# Substitutions in a minibinder against Glycosyl transferase family 1

The target is Glycosyl transferase family 1, possibly a single domain of it.

Target sequence: MRVAIVHDWLVTDAGAEKVLKALLDIYRDADIFSLVDFLSKKDRETVLDGRFAKTSFIQKLPFAKKHFRSYFFLFPTAIESFDLSKYDLIISSSWAVAKGVKKHKNQLHISYCYTPIRYAWDLYDEYTASLPQPKKLFVQTALEYIRKWDIKTLHRVDHFIADSIFVQERIKRTYNRDSTVIYPPVDTQNFTYTPNKEDFYLTASRLVPYKKTKLIVEAFNEMPDKKLMVIGSGENLKTIKAIAKTNVTVLGYQEKNVLTHNMQRAKAFVYAAVEDFGIVPIEAMSCGTPVIALSKGGTAETVIEGKNGIHFHKQTKEEIMEAVARFEKQTFDLASISEDAKSYNTKRFQEEIQEFIKSFEV

Starting binder sequence: MSKEEIEEIKEEAVEFLKEVLESGSSDEEDLLHAMNFAFIVLLLAKFTGEIDEEFVKKLKELLRKVGEKNPKFRDYVELMLDIFDR

Folding the sequences together gives this model.
């Protein structure tokens, strides 16, 4: 069976690239297609085992390495330029246009979907409202084209896989399509259980606005008897350091071994973002650490109130403070949290993918 | 799209190209904006059939003139037009 895997673009080793790596470990002889491939040498070894993707004409456009996203209006044309006619199975790894590849009737196309294109659908009004003319008109025109193309090409996907129930609902709402949920792979074997918890809370992420780390710090500033450790870097790091009171320790970027050590010893892990899935809360659970998280997005599905963590329902400091108070009045079976989290491992992901695809073999 | 929206994007595409053609020294951002907007209008014309062929010919001609005036973008313009004609 000849397999093509189509990934929107290759620029860094992030969550989608971990899915891609897990797929390539199943389909080791698959050809890899992507709009562009600008992976560093290190990330190329990790994600592609040193290989290079087959790329589109966007790869060679002026300023593409730094600014390929400015050519987003060409993404439909570029993804359609791939000649996939020789393949029996096409797997698209898609958050933008990869699912819109051309295919023949006798080919099976399965799309692992992280989201419908957010700037064309869910975030259109917010993104375009702040743009000055004439850029606003250009972006609106291009996104109108992309939305129409996105809908017109949906028939090219035989089956959608959603990376969470949250995304499954978004696929149904945006595309009126059913999908099968297969959670992403989590590297649970490297986040080992420890029973010895220390008297501090942990949050860890990139420090960017949508992660809401500032909100978590503001909540703990109001709880001076509770210690919070913050790990991560990003545009909000300086602001977070400036507002943090004496009970909040902001460590900045830390290597994976330091992050793992603190996940293992934290009393609880606090997470306030709306995520499609949220791998980091699962890593904390693998360490046997309960999670205090928002009841929207992936953490609504993975945190079970009273069993492996506590929910809060709005992104406010008051809701976070109330959730911490409820957490401290409960006990958790930490070993069970760790054991249950193993169900998200990479092997489970790979087995579920293979079983799903095998169901279409005749 | 409404007729009004179609006429607006047609007018803006022509105006952006004319502006860079009439300028003695357009910066790279302005050149890319004008060329890219013209190309998205060409793609909409092809995809929807809602923009007349005579306008498409006019827009392609203006786009080629921009490429001729700005040699470092000539290959980019020819690539865009080749993509459109596929």

All structures and binding effects described here come from computation, not measurement.

## N36P + F39M

Asn36 and Phe39 sit in the binder's second helix. Their partners are unknown, because the starting design cannot be placed reliably on the target. All told, the N36P + F39M variant is predicted to bind more weakly.

Its placement is equally uncertain, so contacts cannot explain the decline. Proline lacks a backbone NH and may disrupt the helix, although its effect cannot be separated from the loss of the phenylalanine ring. The starting design remains the incumbent, the best design so far.

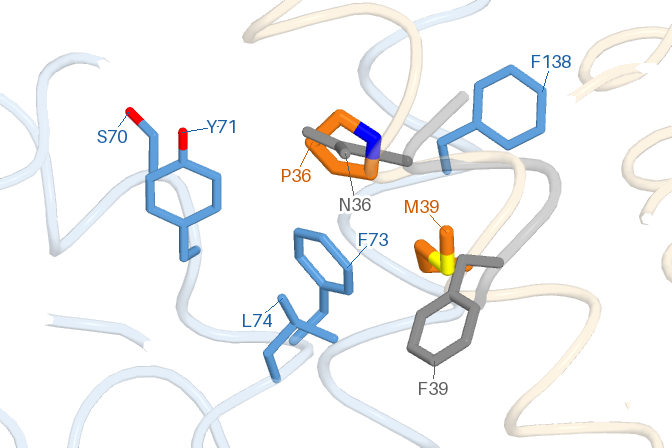
N36P + F39M near target Tyr71, Phe73, Leu74 and Phe138, with old side chains in gray, new ones in orange and target residues in blue. In every panel, a dashed line is a polar contact in that particular model; some don't hold up in repeat predictions, and the text doesn't count them.

## I9Y + I40M

Binder Ile9 lies in the first helix and Ile40 in the second, also without known partners. With I9Y + I40M, predicted binding weakens.

There is still no dependable binding geometry to interpret. A bulky phenol and a flexible thioether may fit less well than the compact isoleucines, but either could be responsible. Both isoleucines stay.

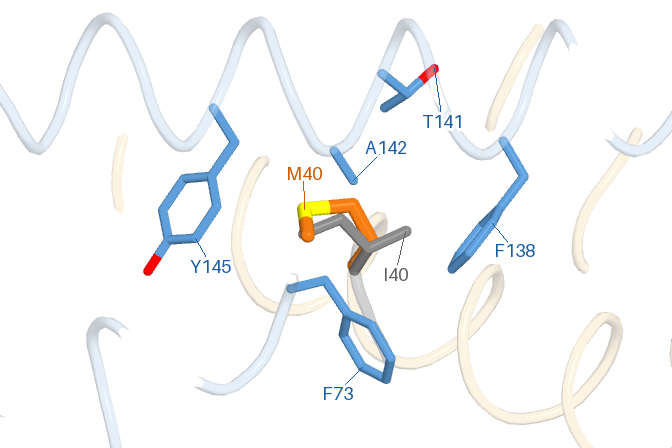
I40M, shown with target Phe73, Phe138, Thr141, Ala142 and Tyr145.

## L44Y

Leu44, in the binder's second helix, likewise has no assignable contacts. Predicted affinity goes up with L44Y.

The model now places the binder well enough to show Tyr44 grazing target Tyr145 and Lys148. Tyrosine reaches farther than leucine and offers both a ring and a hydroxyl, which plausibly suits an aromatic residue beside a lysine. Such light contact explains the gain only in part. This variant becomes the incumbent.

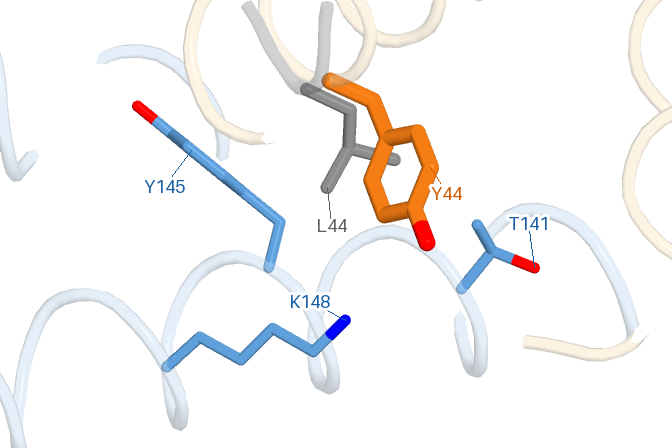
L44Y, shown with target Thr141, Tyr145 and Lys148.

## L32I + L79D

Leu32, in the binder's second helix, rests against target Tyr71. Leu79, in the fourth, just brushes target Phe57 and Leu61. The prediction for L32I + L79D is a large decline from the incumbent.

The variant no longer has a reliable position on the target. Aspartate brings a charge to hydrophobic neighbors, a likely cost, while isoleucine moves a branch next to the backbone and may alter helix packing. Neither is tested alone, and both are discarded.

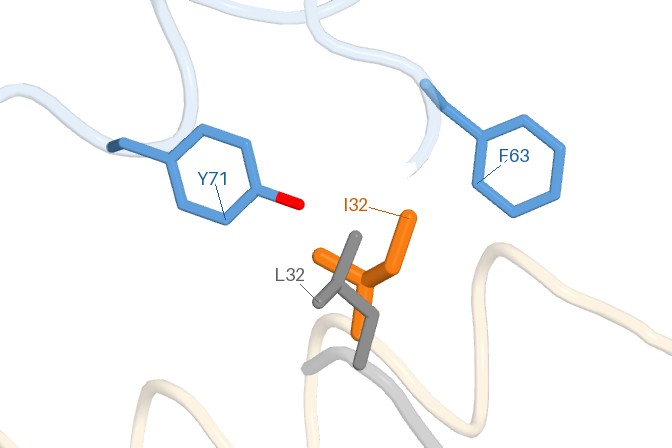
L32I, shown with target Phe63 and Tyr71.

## H33L

His33, in the binder's second helix, makes only glancing contact with target Lys135. Overall, the H33L variant is expected to bind far more strongly.

Leu33 nestles against target Pro134, Lys135 and Phe138. Two hydrocarbon rings and the aliphatic stem of a lysine make a largely nonpolar surface, which probably suits leucine better than a polar imidazole. The gain comes even though binder Glu8 loses its contact with target Leu137. Leu33 joins Tyr44 in the incumbent.

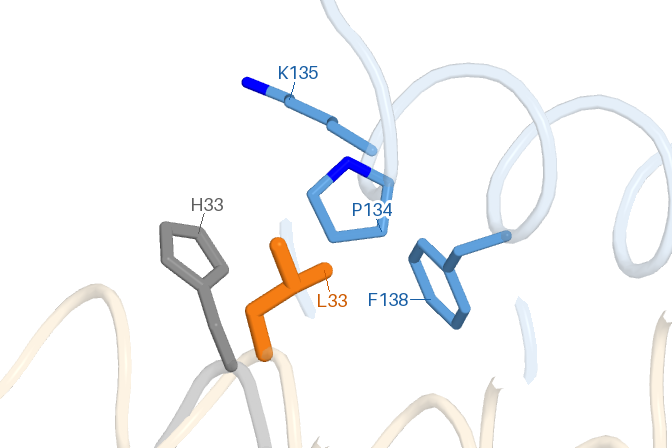
H33L, shown with target Pro134, Lys135 and Phe138.

## Y44L

In the incumbent, binder Tyr44 lies against target Tyr145 and forms a hydrogen bond with target Lys148. Y44L restores the original residue. With this reversion, computed binding weakens.

Leu44 still touches Tyr145 but cannot make the side-chain hydrogen bond, and a new contact between binder Leu32 and target Phe63 does not compensate. Tyrosine now outperforms leucine in two backgrounds, suggesting that its reach and polar tip matter here. Tyr44 is retained.

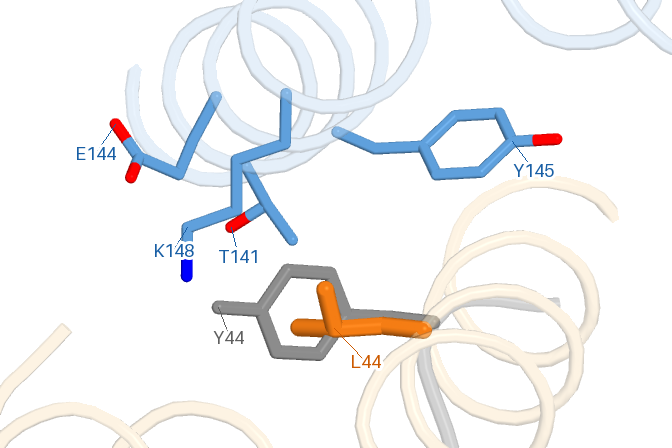
Y44L, shown with target Thr141, Glu144, Tyr145 and Lys148.

## E8R + F47Q

Glu8, in the binder's first helix, now has no consistent target partner. Phe47, in the second, contacts target Tyr145, Lys148, Trp149 and Lys152. Predicted affinity rises with E8R + F47Q.

Arg8 reaches target Leu137, presumably through the nonpolar part of its long side chain. Gln47 gives up Trp149 and Lys152 but stays against Tyr145 and Lys148, and adds a hydrogen bond to the Tyr145 backbone. A well-placed polar bond may be worth more than broad aromatic contact, though the gain could also come from Arg8. Both substitutions are carried forward.

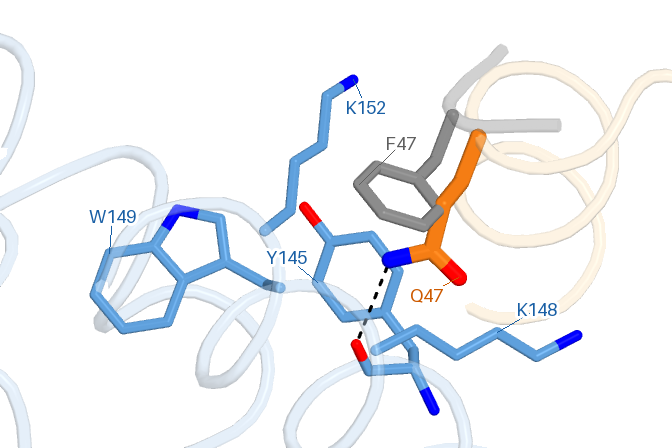
F47Q, shown with target Tyr145, Lys148, Trp149 and Lys152.

## N36Y + L43R

On the binder's second helix, Asn36 sits against target Phe73 and Phe138, and Leu43 against target Tyr145. N36Y + L43R brings a steep decline from the incumbent in predicted affinity.

The binder's placement becomes unreliable. Tyrosine may be too large for the space beside the two phenylalanines, and arginine may bury a charge where leucine supplied nonpolar surface. The pair does not tell these explanations apart, and the incumbent stands.

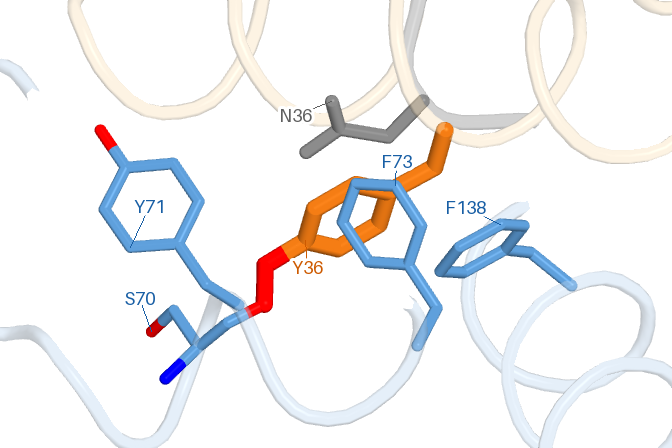
N36Y, shown with target Ser70, Tyr71, Phe73 and Phe138.

## E12D + L43V

Glu12, in the binder's first helix, leans on target Leu137, while binder Leu43 meets target Tyr145. Taken together, E12D + L43V gives a variant predicted to bind much more weakly.

No trustworthy arrangement of the complex emerges. Each substitution shortens a contacting side chain by one carbon, and each introduces a residue less favorable to a helix. Lost reach or poorer helix stability at either position could be the cause. Neither is adopted.

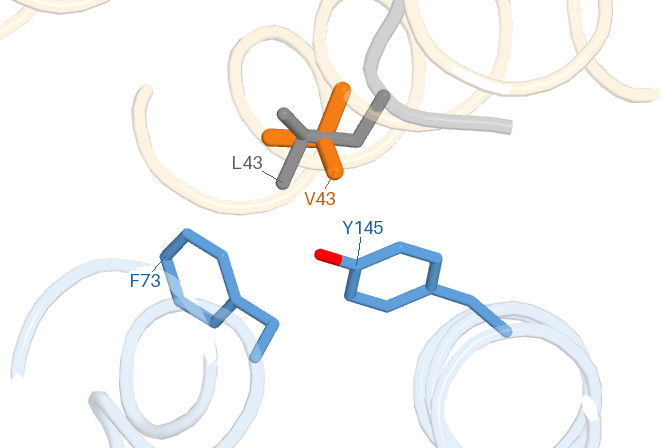
L43V, shown with target Phe73 and Tyr145.

## E12Y

Binder Glu12, which touches target Leu137, is here replaced alone. With E12Y, modelled binding weakens.

Tyr12 keeps the Leu137 contact and adds target Pro134, so the contacts do not account for the loss. Glutamate's combination of length, flexibility and helix preference may suit the site better than either tyrosine or aspartate. Touching more of the target does not guarantee a better prediction, and Glu12 stays.

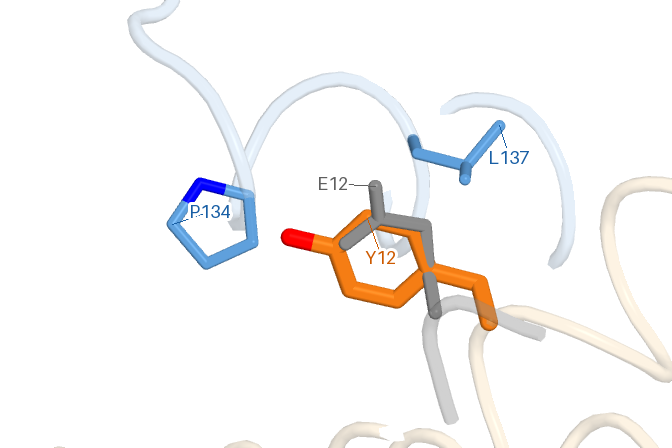
E12Y, shown with target Pro134 and Leu137.

## F16Y

Phe16, in the binder's first helix, rests on target Pro134. Predicted affinity is essentially flat with F16Y.

Tyr16 makes the same contact. Aromatic faces pack well against proline rings, and the added hydroxyl appears neither to help nor to interfere. The incumbent keeps Phe16.

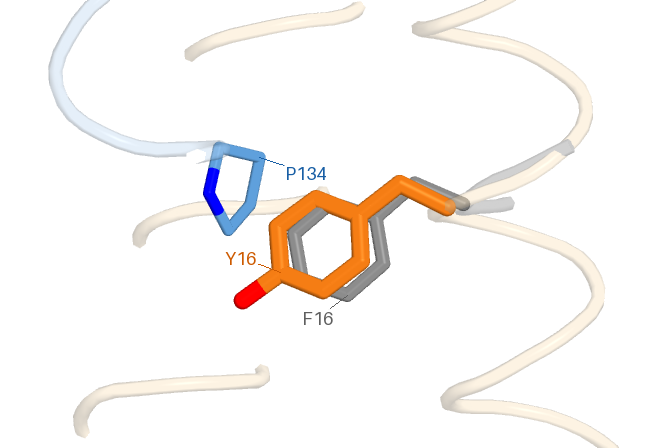
F16Y, shown with target Pro134.

## K18R

Lys18, also in the binder's first helix, makes no persistent contact with the target. For K18R, the prediction shows no real departure from the incumbent.

Arg18 finds no steady partner either. Exchanging one long, positive side chain for another away from the interface probably changes little that the target encounters. Lys18 remains.

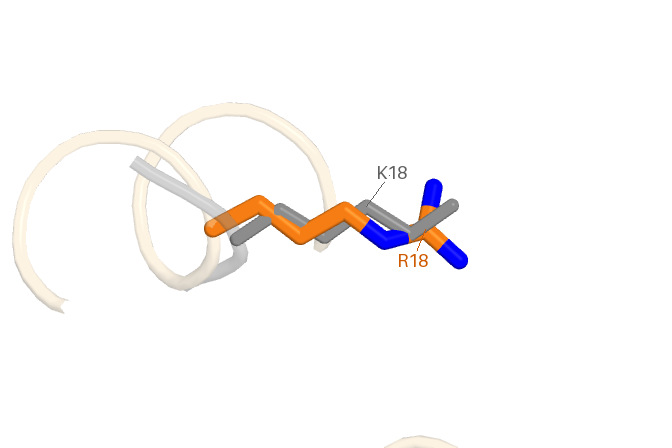
K18R, with no target residue near enough to be drawn.

## L43M + T48V

In the binder's second helix, Leu43 contacts target Tyr145 and Thr48 only skims target Lys148. All told, the L43M + T48V variant is predicted to bind more strongly.

Met43 preserves the Tyr145 contact, and Val48 settles more fully against Lys148. Elsewhere, binder Tyr44 gains target Thr141, while binder Tyr76 loses target Leu61. Methionine is uncharged, unlike arginine, and longer than valine, so it may adapt well to the Tyr145 ring. At position 48, replacing a hydroxyl with a methyl plausibly suits the lysine's hydrocarbon stem. Credit cannot be divided between the two, and both enter the incumbent.

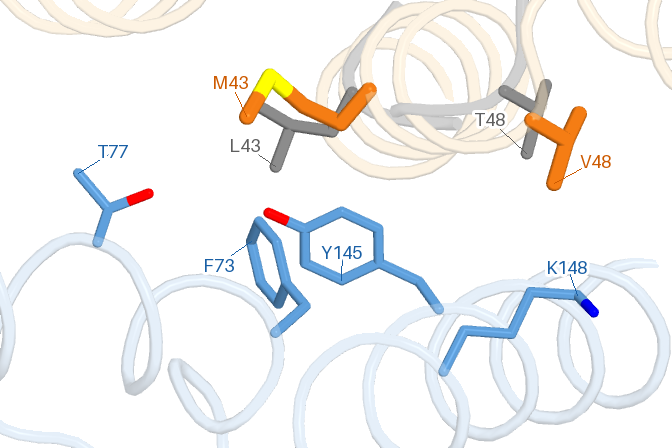
L43M + T48V, shown with target Phe73, Thr77, Tyr145 and Lys148.

## The resulting design

The best design overall carries E8R + H33L + L43M + L44Y + F47Q + T48V. It is predicted to bind far better than the start, and its interface is modelled with confidence.

Final binder sequence: MSKEEIERIKEEAVEFLKEVLESGSSDEEDLLLAMNFAFIVLMYAKQVGEIDEEFVKKLKELLRKVGEKNPKFRDYVELMLDIFDR

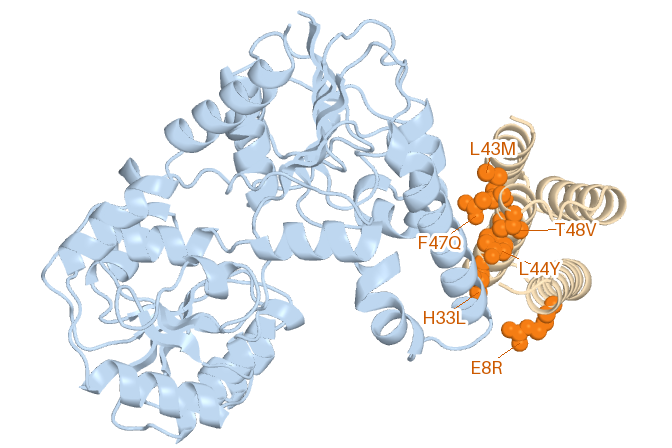
The final complex, with the target in pale blue, the binder in pale orange and side chains that differ from the start as orange spheres.

## What this target wants from a binder

The predictions favor a largely hydrophobic binder helix laid along the target's helical surface from Pro134 to Lys148. The clearest single-substitution evidence supports nonpolar leucine at binder position 33, against target Pro134, Lys135 and Phe138, and tyrosine at 44, against target Thr141, Glu144, Tyr145 and Lys148.

Paired substitutions support, less directly, a long nonpolar residue at 43, a hydrogen-bonding glutamine at 47 and a small hydrophobic residue at 48, all around target Tyr145 and Lys148. Arg8 also arrives in a favorable pair, but is not among the final interface contacts. Binder Asn36, Phe37, Phe39 and Ile40 fill out the helix face, with target Phe73 and Phe138 as shared partners.

On one flank, binder Ile9 and Glu12 cover target Leu137, either phenylalanine or tyrosine at 16 covers target Pro134, and binder Met1 meets target Thr141 and Glu144. On the other, binder Tyr76 touches target Tyr71, while binder Leu79 and Ile83 lie against target Phe57.

The predictions disfavor histidine at binder position 33, leucine at 44 and tyrosine at 12. On the weaker evidence of pairs, they also argue against proline or a bulky ring at 36, a charge at 43 or 79, and shortened side chains at 12 or 43.